# Reading a minibinder's interface with a BFN domain, swap by swap

The target was a BFN domain-containing protein from Chlamydomonadales, possibly just one domain of the full protein. Its site combined an exposed strand edge with a largely hydrophobic surface formed by neighbouring strands and helices.

Target sequence: MRPLTHDVMKNILREIKFRVVKIRITDIVANTYYARIHLAKVNDATGQPEPGTEVDVDARPSDAINLAVRFGSPMYVSKRIADAASTVYPDQPAAPNETASEIVRSVRETLACFEDPTVMYQLQKELAVKEERFEDARSMQQLIYHEMTHNQLLRLVVAMESALSDGRYEEAARLRDEFRRLSANAPSEQRRT

Starting minibinder, 63 residues: DDDDDILITADNIFFFTRLFRRIFRQDSDFDEEEIQEYFKDFILLAFRALRNDDGFRFRRRRR

Computed backbone of the complex, before any changes:
């Protein structure tokens, strides 16, 4: 993990009065994602980009994302990539006679593809607690509870993690297969533009 | 065509978590446990950044 590198890059850009205007994840070519970083000099008085200073550069998407987060800049994904990402699951046929290490790897890959809806609520709850907005934190906790009780995929994820932790690999593999089955029957939700 | 880009917001970021994980795996040689740890820290950082602005904007800091 390279957080110091991106902090240095942010500090350098700030010293010369440049900001990241936005980043875009633009293409996938041969299984490689591409991105662009849009930069501009910022007028201190207006907070707006100065005309004629706008540039964009090719970058690895991880670098673009890390910089955008540090600048608080908009992050965009092309519609084609966003559509593909929302529907792509690791769809592997069940391997006969899987070893324990193959099960662990395959379950972890399946878990990595799960988009946990409670992550957002957990973050919002943590921020609300830090800001002493305790009613908001309580509301977020209720949303988490609702997801845990009504989201079957989330329950399978929790069960898979528990099975791995307890060394119940055959149960973890069964839960993985059920998760994959349910994910294939319930395509991702439509996204807003 | 170009105006078809999807803005990542605090409301939709979890739909992109899988994309981000693939990107980070592609861009690094981290093993799975390193990716999981990195990703948790990144999501918290990204959400805090997104919460400060509805679509990100240039801002002047007062503090």
């Amino acid at each position: 993990m390279r957080p110091l590198t991106h902090d240095v890059m942010k500090n350098i850009l700030r010293e010369i009065k440049f900001r990241v205007v936005k980043i875009r994840i633009t293409d996938i070519v041969a299984n490689t994602y591409y991105a662009r970083i849009h930069l501009a000099k910022v007028n201190d008085a207006t907070g707006q980009p100065e005309p004629g200073t706008e540039v964009d550069v090719d970058a690895r998407p991880s670098d673009a994302i890390n910089l955008a987060v540090r600048f608080g800049s908009p992050m965009y994904v092309s519609k084609r990539i966003a559509d593909a990402a929302s529907t792509v699951y690791p769809d592997q046929p069940a391997a006969p006679n899987e070893t324990a290490s193959e099960i662990v790897r395959s379950v972890r890959e399946t878990l990595a593809c799960f988009e946990d809806p409670t992550v957002m609520y957990q973050l919002q709850k943590e921020l609300a607690v830090k800001e002493e907005r305790f009613e908001d934190a309580r509301s977020m906790q209720q949303l988490i509870y609702h997801e845990m009780t009504h989201n079957q995929l989330l329950r399978l994820v929790v069960a898979m993690e528990s099975a791995l932790s307890d060394g119940r690999y055959e149960e973890a593999a069964r839960l993985r297969d059920e998760f994959r089955r349910l994910s294939a029957n319930a395509p991702s939700e439509q996204r807003r533009t | 065509d170009d105006d078809d880009d999807i803005l990542i917001t605090a409301d939709n970021i979890f739909f992109f978590t899988r994309l981000f994980r693939r990107i980070f795996r592609q861009d690094s040689d981290f093993d799975e446990e390193e990716i999981q740890e990195y990703f948790k820290d990144f999501i918290l950082l990204a959400f805090r950044a997104l919460r400060n602005d509805d679509g990100f904007r240039f801002r002047r800091r007062r503090r």

All structures and changes in binding described here were predicted, not measured.

In the starting model, binder Ile6 and Ile8 paired backbone to backbone with target Val77 and Met75. The binder's first helix laid Leu19, Phe20 and Ile23 across a surface including target Tyr33, Ile65 and Val77, while its second helix reached target Val69, Met120 and Leu123. Each mutant was made from the best design so far and compared with it.

## Mutant 1

With p.Gln36Arg + p.Phe47Leu, predicted affinity was essentially unchanged, so the starting design stayed. Binder Phe47 had rested against target Met120, Leu123 and Gln124, whereas the smaller leucine kept only Met120 in a shifted pose. Position 36 made no lasting contact either way, and the ring at 47 appeared dispensable.

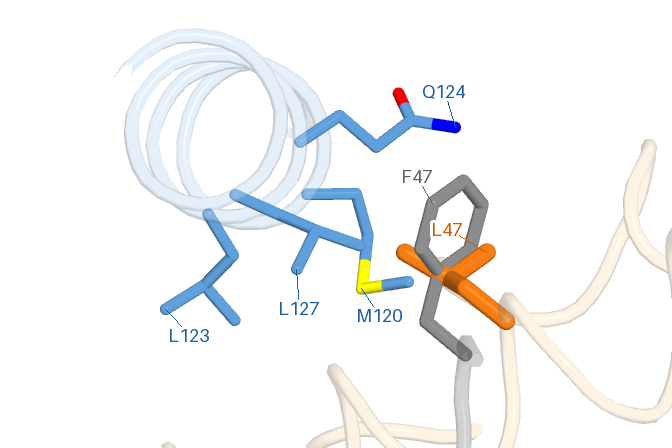
The p.Phe47Leu swap, with the old side chain in gray, the new one in orange, and target Met120, Leu123, Gln124 and Leu127 in blue. These views use one predicted model apiece and draw its polar contacts as dashes; the text counts only contacts that most of the models share.

## Mutant 2

The pair p.Glu37Asp + p.Phe58Tyr performed about as well as the start in silico and was not kept. As the pose shifted, binder residue 58 left target Arg19, Val21, Val42 and Pro49 for Leu127, suggesting that this loop had no strongly preferred berth. Neither acid at 37 engaged the target steadily.

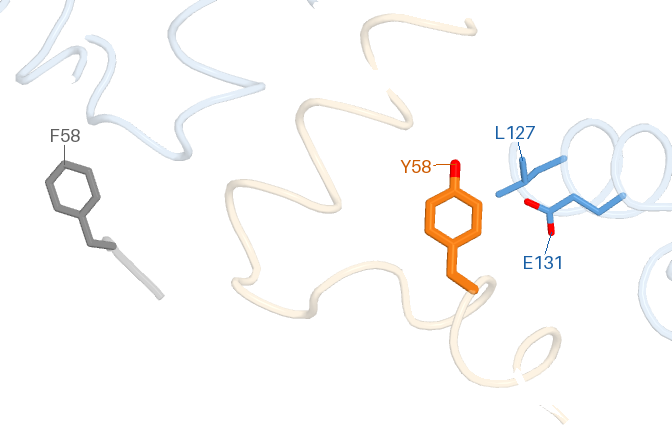
The p.Phe58Tyr swap near target Leu127 and Glu131, with the old binder superposed on the new pose.

## Mutant 3

The combination p.Phe15Arg + p.Lys40Arg + p.Arg59Gly + p.Arg63Gln was predicted to bind better and became the best design so far. Binder Arg40 formed a salt bridge with target Glu126, where lysine had found no steady partner. Residue 15 still only grazed target Glu115, and 59 and 63 remained free. Arginine's longer reach at 40 plausibly helped, although no swap was tested alone.

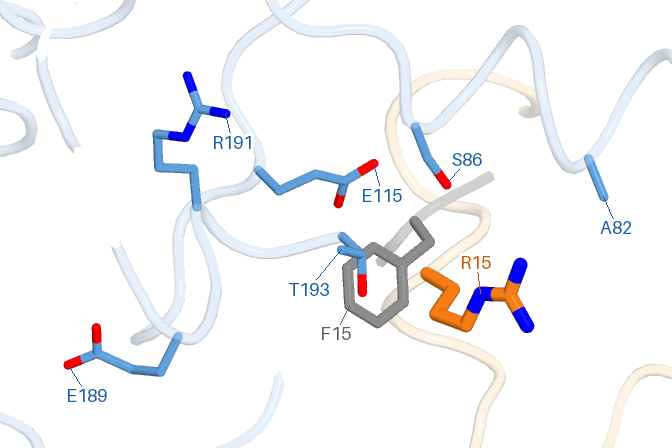
The p.Phe15Arg swap, with target residues including Ala82, Ser86 and Glu115.

## Mutant 4

Predicted affinity held level with p.Gln36Glu + p.Leu44Phe, and neither swap was retained. Binder Leu44 had touched target Leu123, but phenylalanine found no stable contact, and 36 stayed unengaged. A new contact between binder Tyr38 and target Pro3 may have offset the loss.

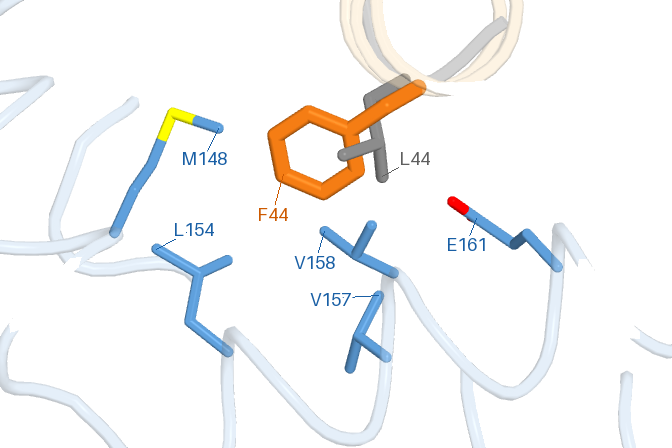
The p.Leu44Phe swap with target Met148, Leu154 and Val157, the old binder overlaid on the new pose.

## Mutant 5

The set p.Asp5Glu + p.Phe14Trp + p.Phe24Trp + p.Phe42Leu was predicted to bind about equally well and was set aside. Binder Glu5 preserved the salt bridge to target Arg24, and Leu42 still covered target Ile65 and Val69. The tryptophans at 14 and 24 added target Glu115 and Ile65, respectively, but binder Ile23 lost target Ile25 and Ile65. The extra bulk seemed merely to redistribute the packing.

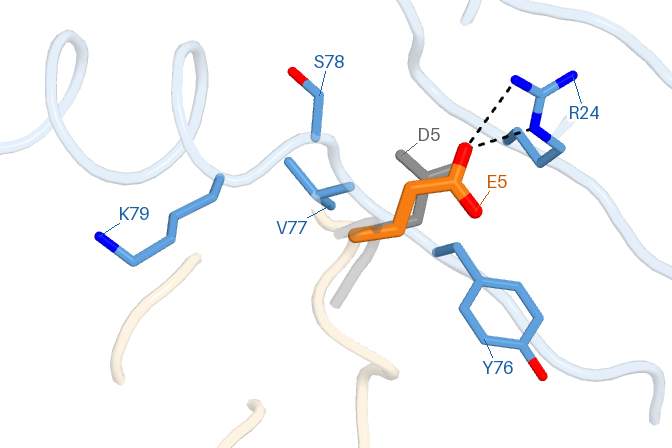
The p.Asp5Glu swap beside target Arg24, Tyr76 and Val77.

## Mutant 6

Together, p.Arg18Lys + p.Phe20Arg + p.Arg40Lys + p.Leu45Ile were predicted to destabilize the complex severely, and no reliable pose emerged. Previously, binder Arg18 had hydrogen-bonded to the backbone of target Ala85 and Cys113, while binder Phe20, Arg40 and Leu45 had met target Ile65, Glu126 and Val69, respectively. Placing a charge against hydrophobic Ile65 was a likely cost, but any of these swaps could have contributed.

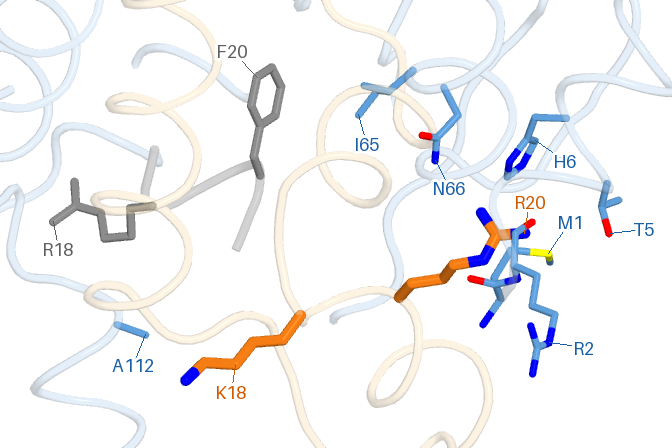
The p.Arg18Lys + p.Phe20Arg swaps placed on the earlier pose, with target Ile65, Asn66 and Ala112.

## Mutant 7

Predicted affinity fell with p.Ile8Leu + p.Arg15Met + p.Leu19Val + p.Arg21Ile. Binder Leu8 maintained the backbone pairing, Met15 reached target Ser86, and Ile21 hardly met the target. In the shifted pose, binder Val19 held target Tyr33 and Ile81 but lost Val77, so the shorter side chain may have underfilled this hydrophobic patch.

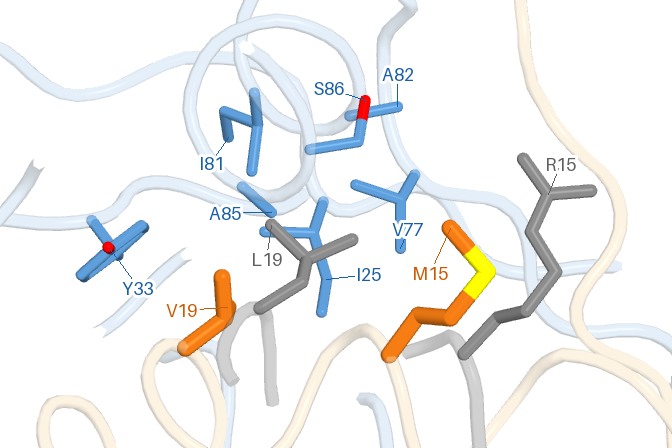
The p.Leu19Val + p.Arg15Met swaps among target Tyr33, Val77, Ile81 and Ser86.

## Mutant 8

The swaps p.Asp5Glu + p.Ala10Ser + p.Phe14Met made little difference in silico and were not carried forward. Binder Glu5 again paired with target Arg24, suggesting that either acid served. Ser10 gave up only a marginal contact with target Met120, while Met14 kept phenylalanine's contact with that residue and added target Pro117.

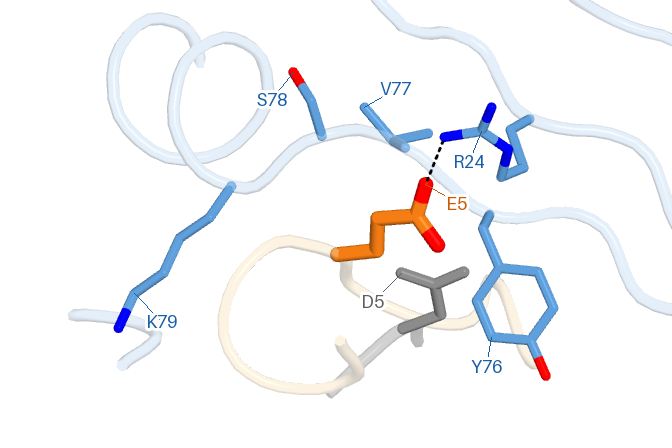
The p.Asp5Glu swap with target Arg24 and the stretch from Tyr76 to Lys79.

## Mutant 9

The mutant p.Ser28Tyr + p.Leu44Val + p.Phe47Met outperformed the best design so far in silico and replaced it. Where serine had made no steady contact, binder Tyr28 lay against target Ser62 and hydrogen-bonded to Asn66. The pose shifted, and binder 44 and 47 let go of target Met120, Leu123 and Gln124. Tyrosine's ring and hydroxyl suited this polar edge and offered the likeliest explanation, though the swaps were not separated.

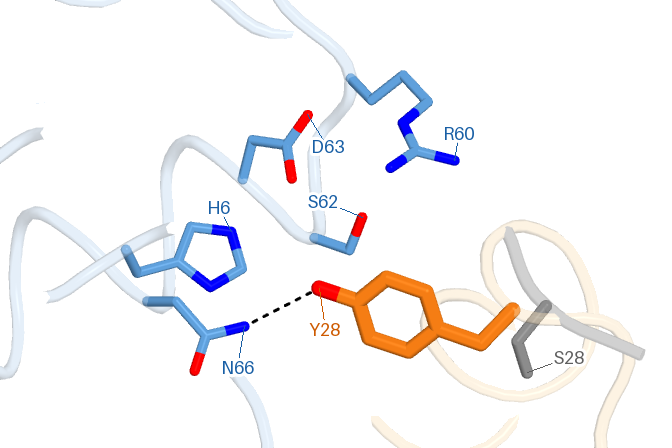
The p.Ser28Tyr swap near target Ser62, Asp63 and Asn66, with the old binder fitted onto the new pose.

## Mutant 10

With p.Asp5Glu + p.Ile6Phe + p.Phe14Met + p.Gln36Glu, the design was predicted to bind worse. Binder Phe6 kept the backbone bond to target Val77 and added Lys79, while binder Met14 gained target Glu115 and Pro117, so the contacts did not explain the decline. The other three swaps had appeared in neutral mutants, which cast some suspicion on Phe6 and the accompanying shift in pose.

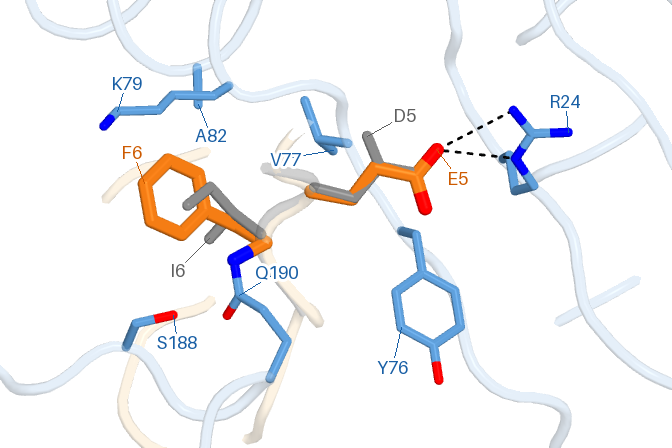
The p.Asp5Glu + p.Ile6Phe swaps by target Arg24, Val77, Lys79 and Ala82, with the old binder aligned to the new pose.

## Mutant 11

Predicted affinity fell steeply with p.Asp11Ile + p.Tyr28Asn. The binder adopted a different pose, in which the formerly free position 11 met target Ala112 and Asn28 only brushed target Lys130. Tyrosine's contacts with target Ser62 and Asn66 were gone. This fitted a useful role for Tyr28, although the new hydrophobe at 11 might also have favored another orientation.

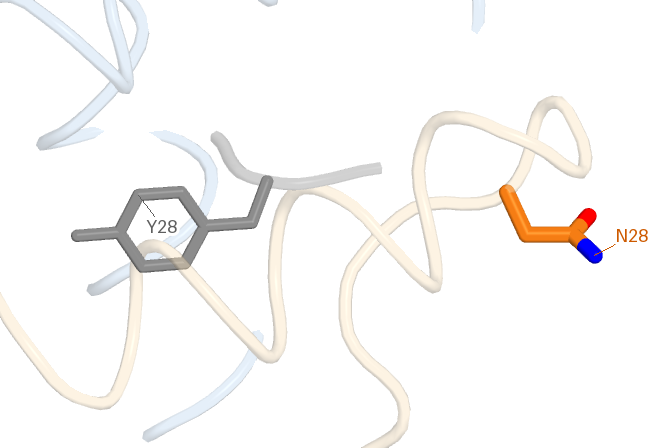
The p.Tyr28Asn swap, with the old binder superposed on the new pose and no target residue near enough to draw.

## Mutant 12

The pair p.Tyr38Arg + p.Phe56Met was predicted to stabilize the complex, and both swaps were carried forward. Binder Phe56 had only skimmed target Gly72, whereas the flexible methionine settled against Ser73 and Pro74. Binder Arg38 gave up tyrosine's hydrogen bond to target Asn66 and barely reached Met1 and Pro3. As the pose shifted, binder Gln26 regained target Thr32 and its hydrogen bond to the Tyr33 backbone, while some other contacts lapsed. The gain could have come from local packing or from this resettling.

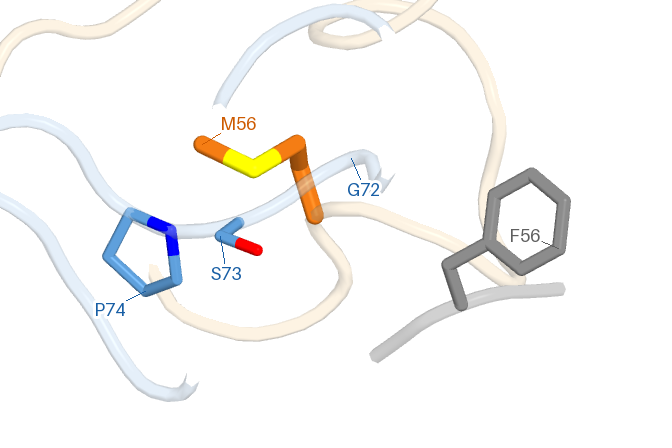
The p.Phe56Met swap beside target Gly72, Ser73 and Pro74, with the old binder overlaid on the new pose.

## Mutant 13

The combination p.Thr17Trp + p.Leu19Ile + p.Phe42Ile + p.Phe58Ile underperformed badly in silico. Binder Ile19 gained target Ala85 but, like valine before it, lost Val77. Binder Ile42 lost target Val69, Gln26 slipped off target Thr32 and Tyr33, and positions 17 and 58 shed marginal contacts. Branching close to the backbone may have fitted poorly at 19 and 42.

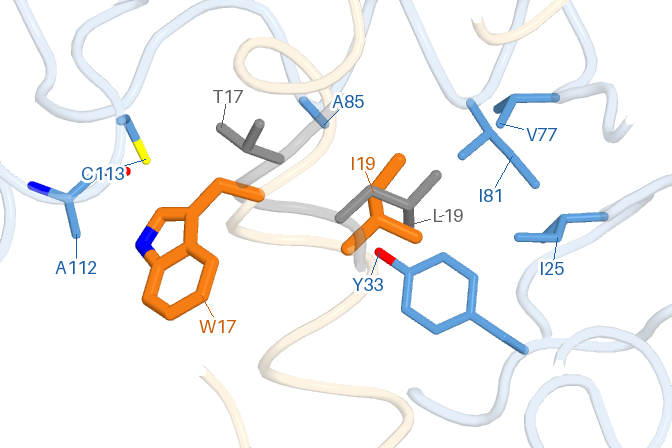
The p.Leu19Ile + p.Thr17Trp swaps with target Tyr33, Val77, Ile81 and Ala85, the old binder fitted onto the new pose.

## Mutant 14

The mutant p.Ile6Phe + p.Phe24Leu was predicted to bind far worse. Binder Phe6 retained the backbone pairing and added target Ala82, but in the shifted pose Leu24 no longer reached target Ser62 or Ile65. Since tryptophan had been tolerated at 24, that position seemed to need a large ring, though Phe6 may have shared the blame.

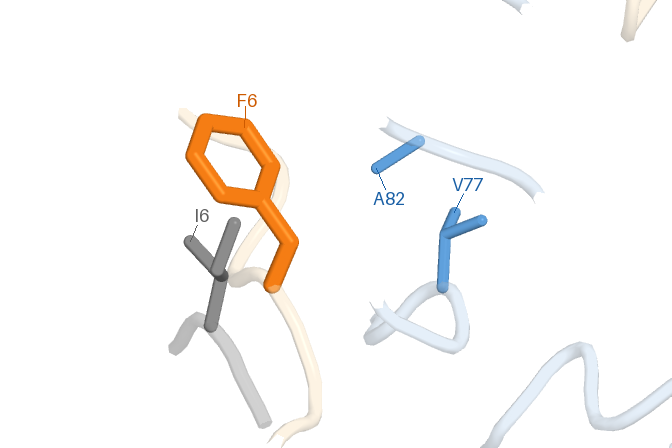
The p.Ile6Phe swap next to target Val77 and Ala82.

## Mutant 15

A large fall in predicted affinity followed p.Asp5Glu + p.Ile6Phe + p.Asp27Glu. Binder Glu27 still hydrogen-bonded to target Ser62, but its backbone lost the bond to target Arg60. Nearby, binder Ile23 and Phe24 parted from target Ser62 and Ile65, respectively. Glu5 and Phe6 broadened their contacts around the strand edge, perhaps at the expense of the first helix's seating.

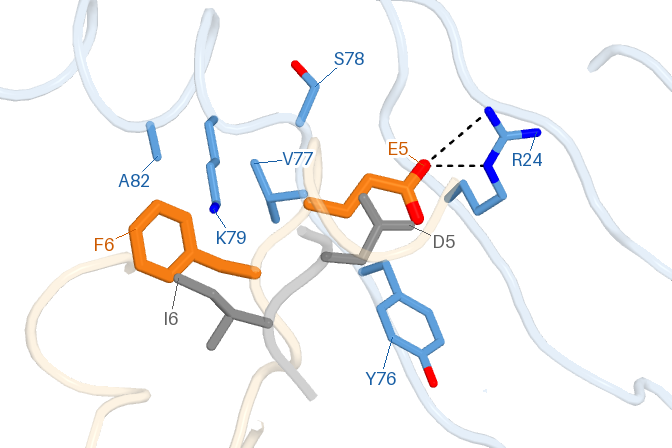
The p.Asp5Glu + p.Ile6Phe swaps alongside target Arg24, Tyr76, Val77, Lys79 and Ala82.

## Mutant 16

The set p.Thr17Ser + p.Leu19Tyr + p.Gln26Leu + p.Phe58Ser was predicted to destabilize the complex greatly. With no trustworthy pose, only the old contacts offered clues. Tyrosine may have been too large for binder Leu19's place among target Tyr33, Val77 and Ile81, and a leucine side chain at 26 could not hydrogen-bond to the target backbone. Positions 17 and 58 had been peripheral.

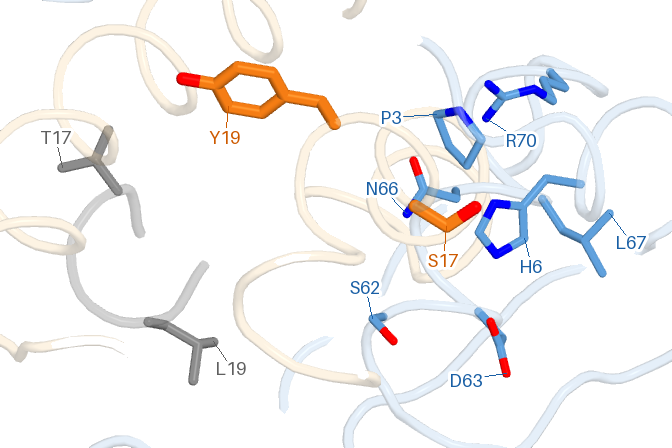
The p.Leu19Tyr + p.Thr17Ser swaps placed on the earlier pose, with target His6, Ser62, Asn66 and Arg70.

## Mutant 17

With p.Thr17Arg + p.Glu32Pro + p.Arg38Glu + p.Phe42Met, the design underperformed by a wide margin in silico and could not be placed with confidence. Binder Phe42 had covered target Ile65, Val69 and Met75, while the other three positions made only glancing contacts. Losing that ring, putting proline into the second helix or reversing the charge at 38 could each have mattered.

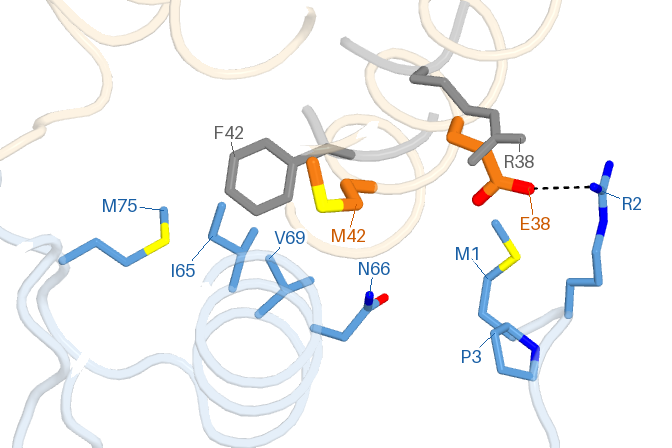
The p.Phe42Met + p.Arg38Glu swaps with target Met1, Pro3, Ile65, Val69 and Met75.

## What the target asked of a binder

The best design overall was mutant 12, which also carried the swaps of mutants 3 and 9. It had a confidently modelled interface and was predicted to bind far better than the start.

Final sequence: DDDDDILITADNIFRFTRLFRRIFRQDYDFDEEEIQERFRDFIVLAMRALRNDDGMRFGRRRQ

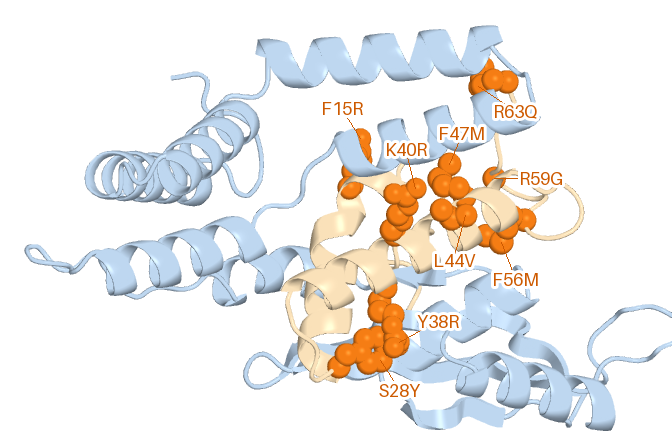
The whole final complex, with the target in pale blue, the binder in pale orange and side chains that differ from the start as orange spheres.

The predictions favored preserving the central contacts and making changes around them, though swaps always came in groups, so each positional preference remained an inference. Along the strand edge, they favored binder Ile6 and Ile8 pairing with target Val77 and Met75, plus either acid at 5 facing target Arg24. In the hydrophobic centre, they favored leucine at 19 against target Tyr33, Val77 and Ile81, with binder Ile23 alongside. Aromatic rings at 20 and 24 suited target Ile65, and phenylalanine or leucine at 42 covered target Ile65 and Val69.

At the rim, the favored design hydrogen-bonded binder Gln26 to target Tyr33 and binder Asp27 to target Arg60 and Ser62. It also set tyrosine at 28 against target Ser62 and methionine at 56 against target Ser73 and Pro74. The bonds from binder Arg40 to target Glu126 and from binder Tyr28 to target Asn66 did not persist in the final model, so neither looked essential. Binder positions 14, 36, 44 and 47 were comparatively forgiving.

The predictions disfavored mutants with phenylalanine at 6, a β-branched residue or tyrosine at 19, a charge at 20, smaller side chains at 24 or 28, a hydrophobe at 26 or a longer acid at 27. Above all, they favored keeping the first helix seated on target Tyr33, Ser62, Ile65 and Val77 over collecting extra contacts at the edges.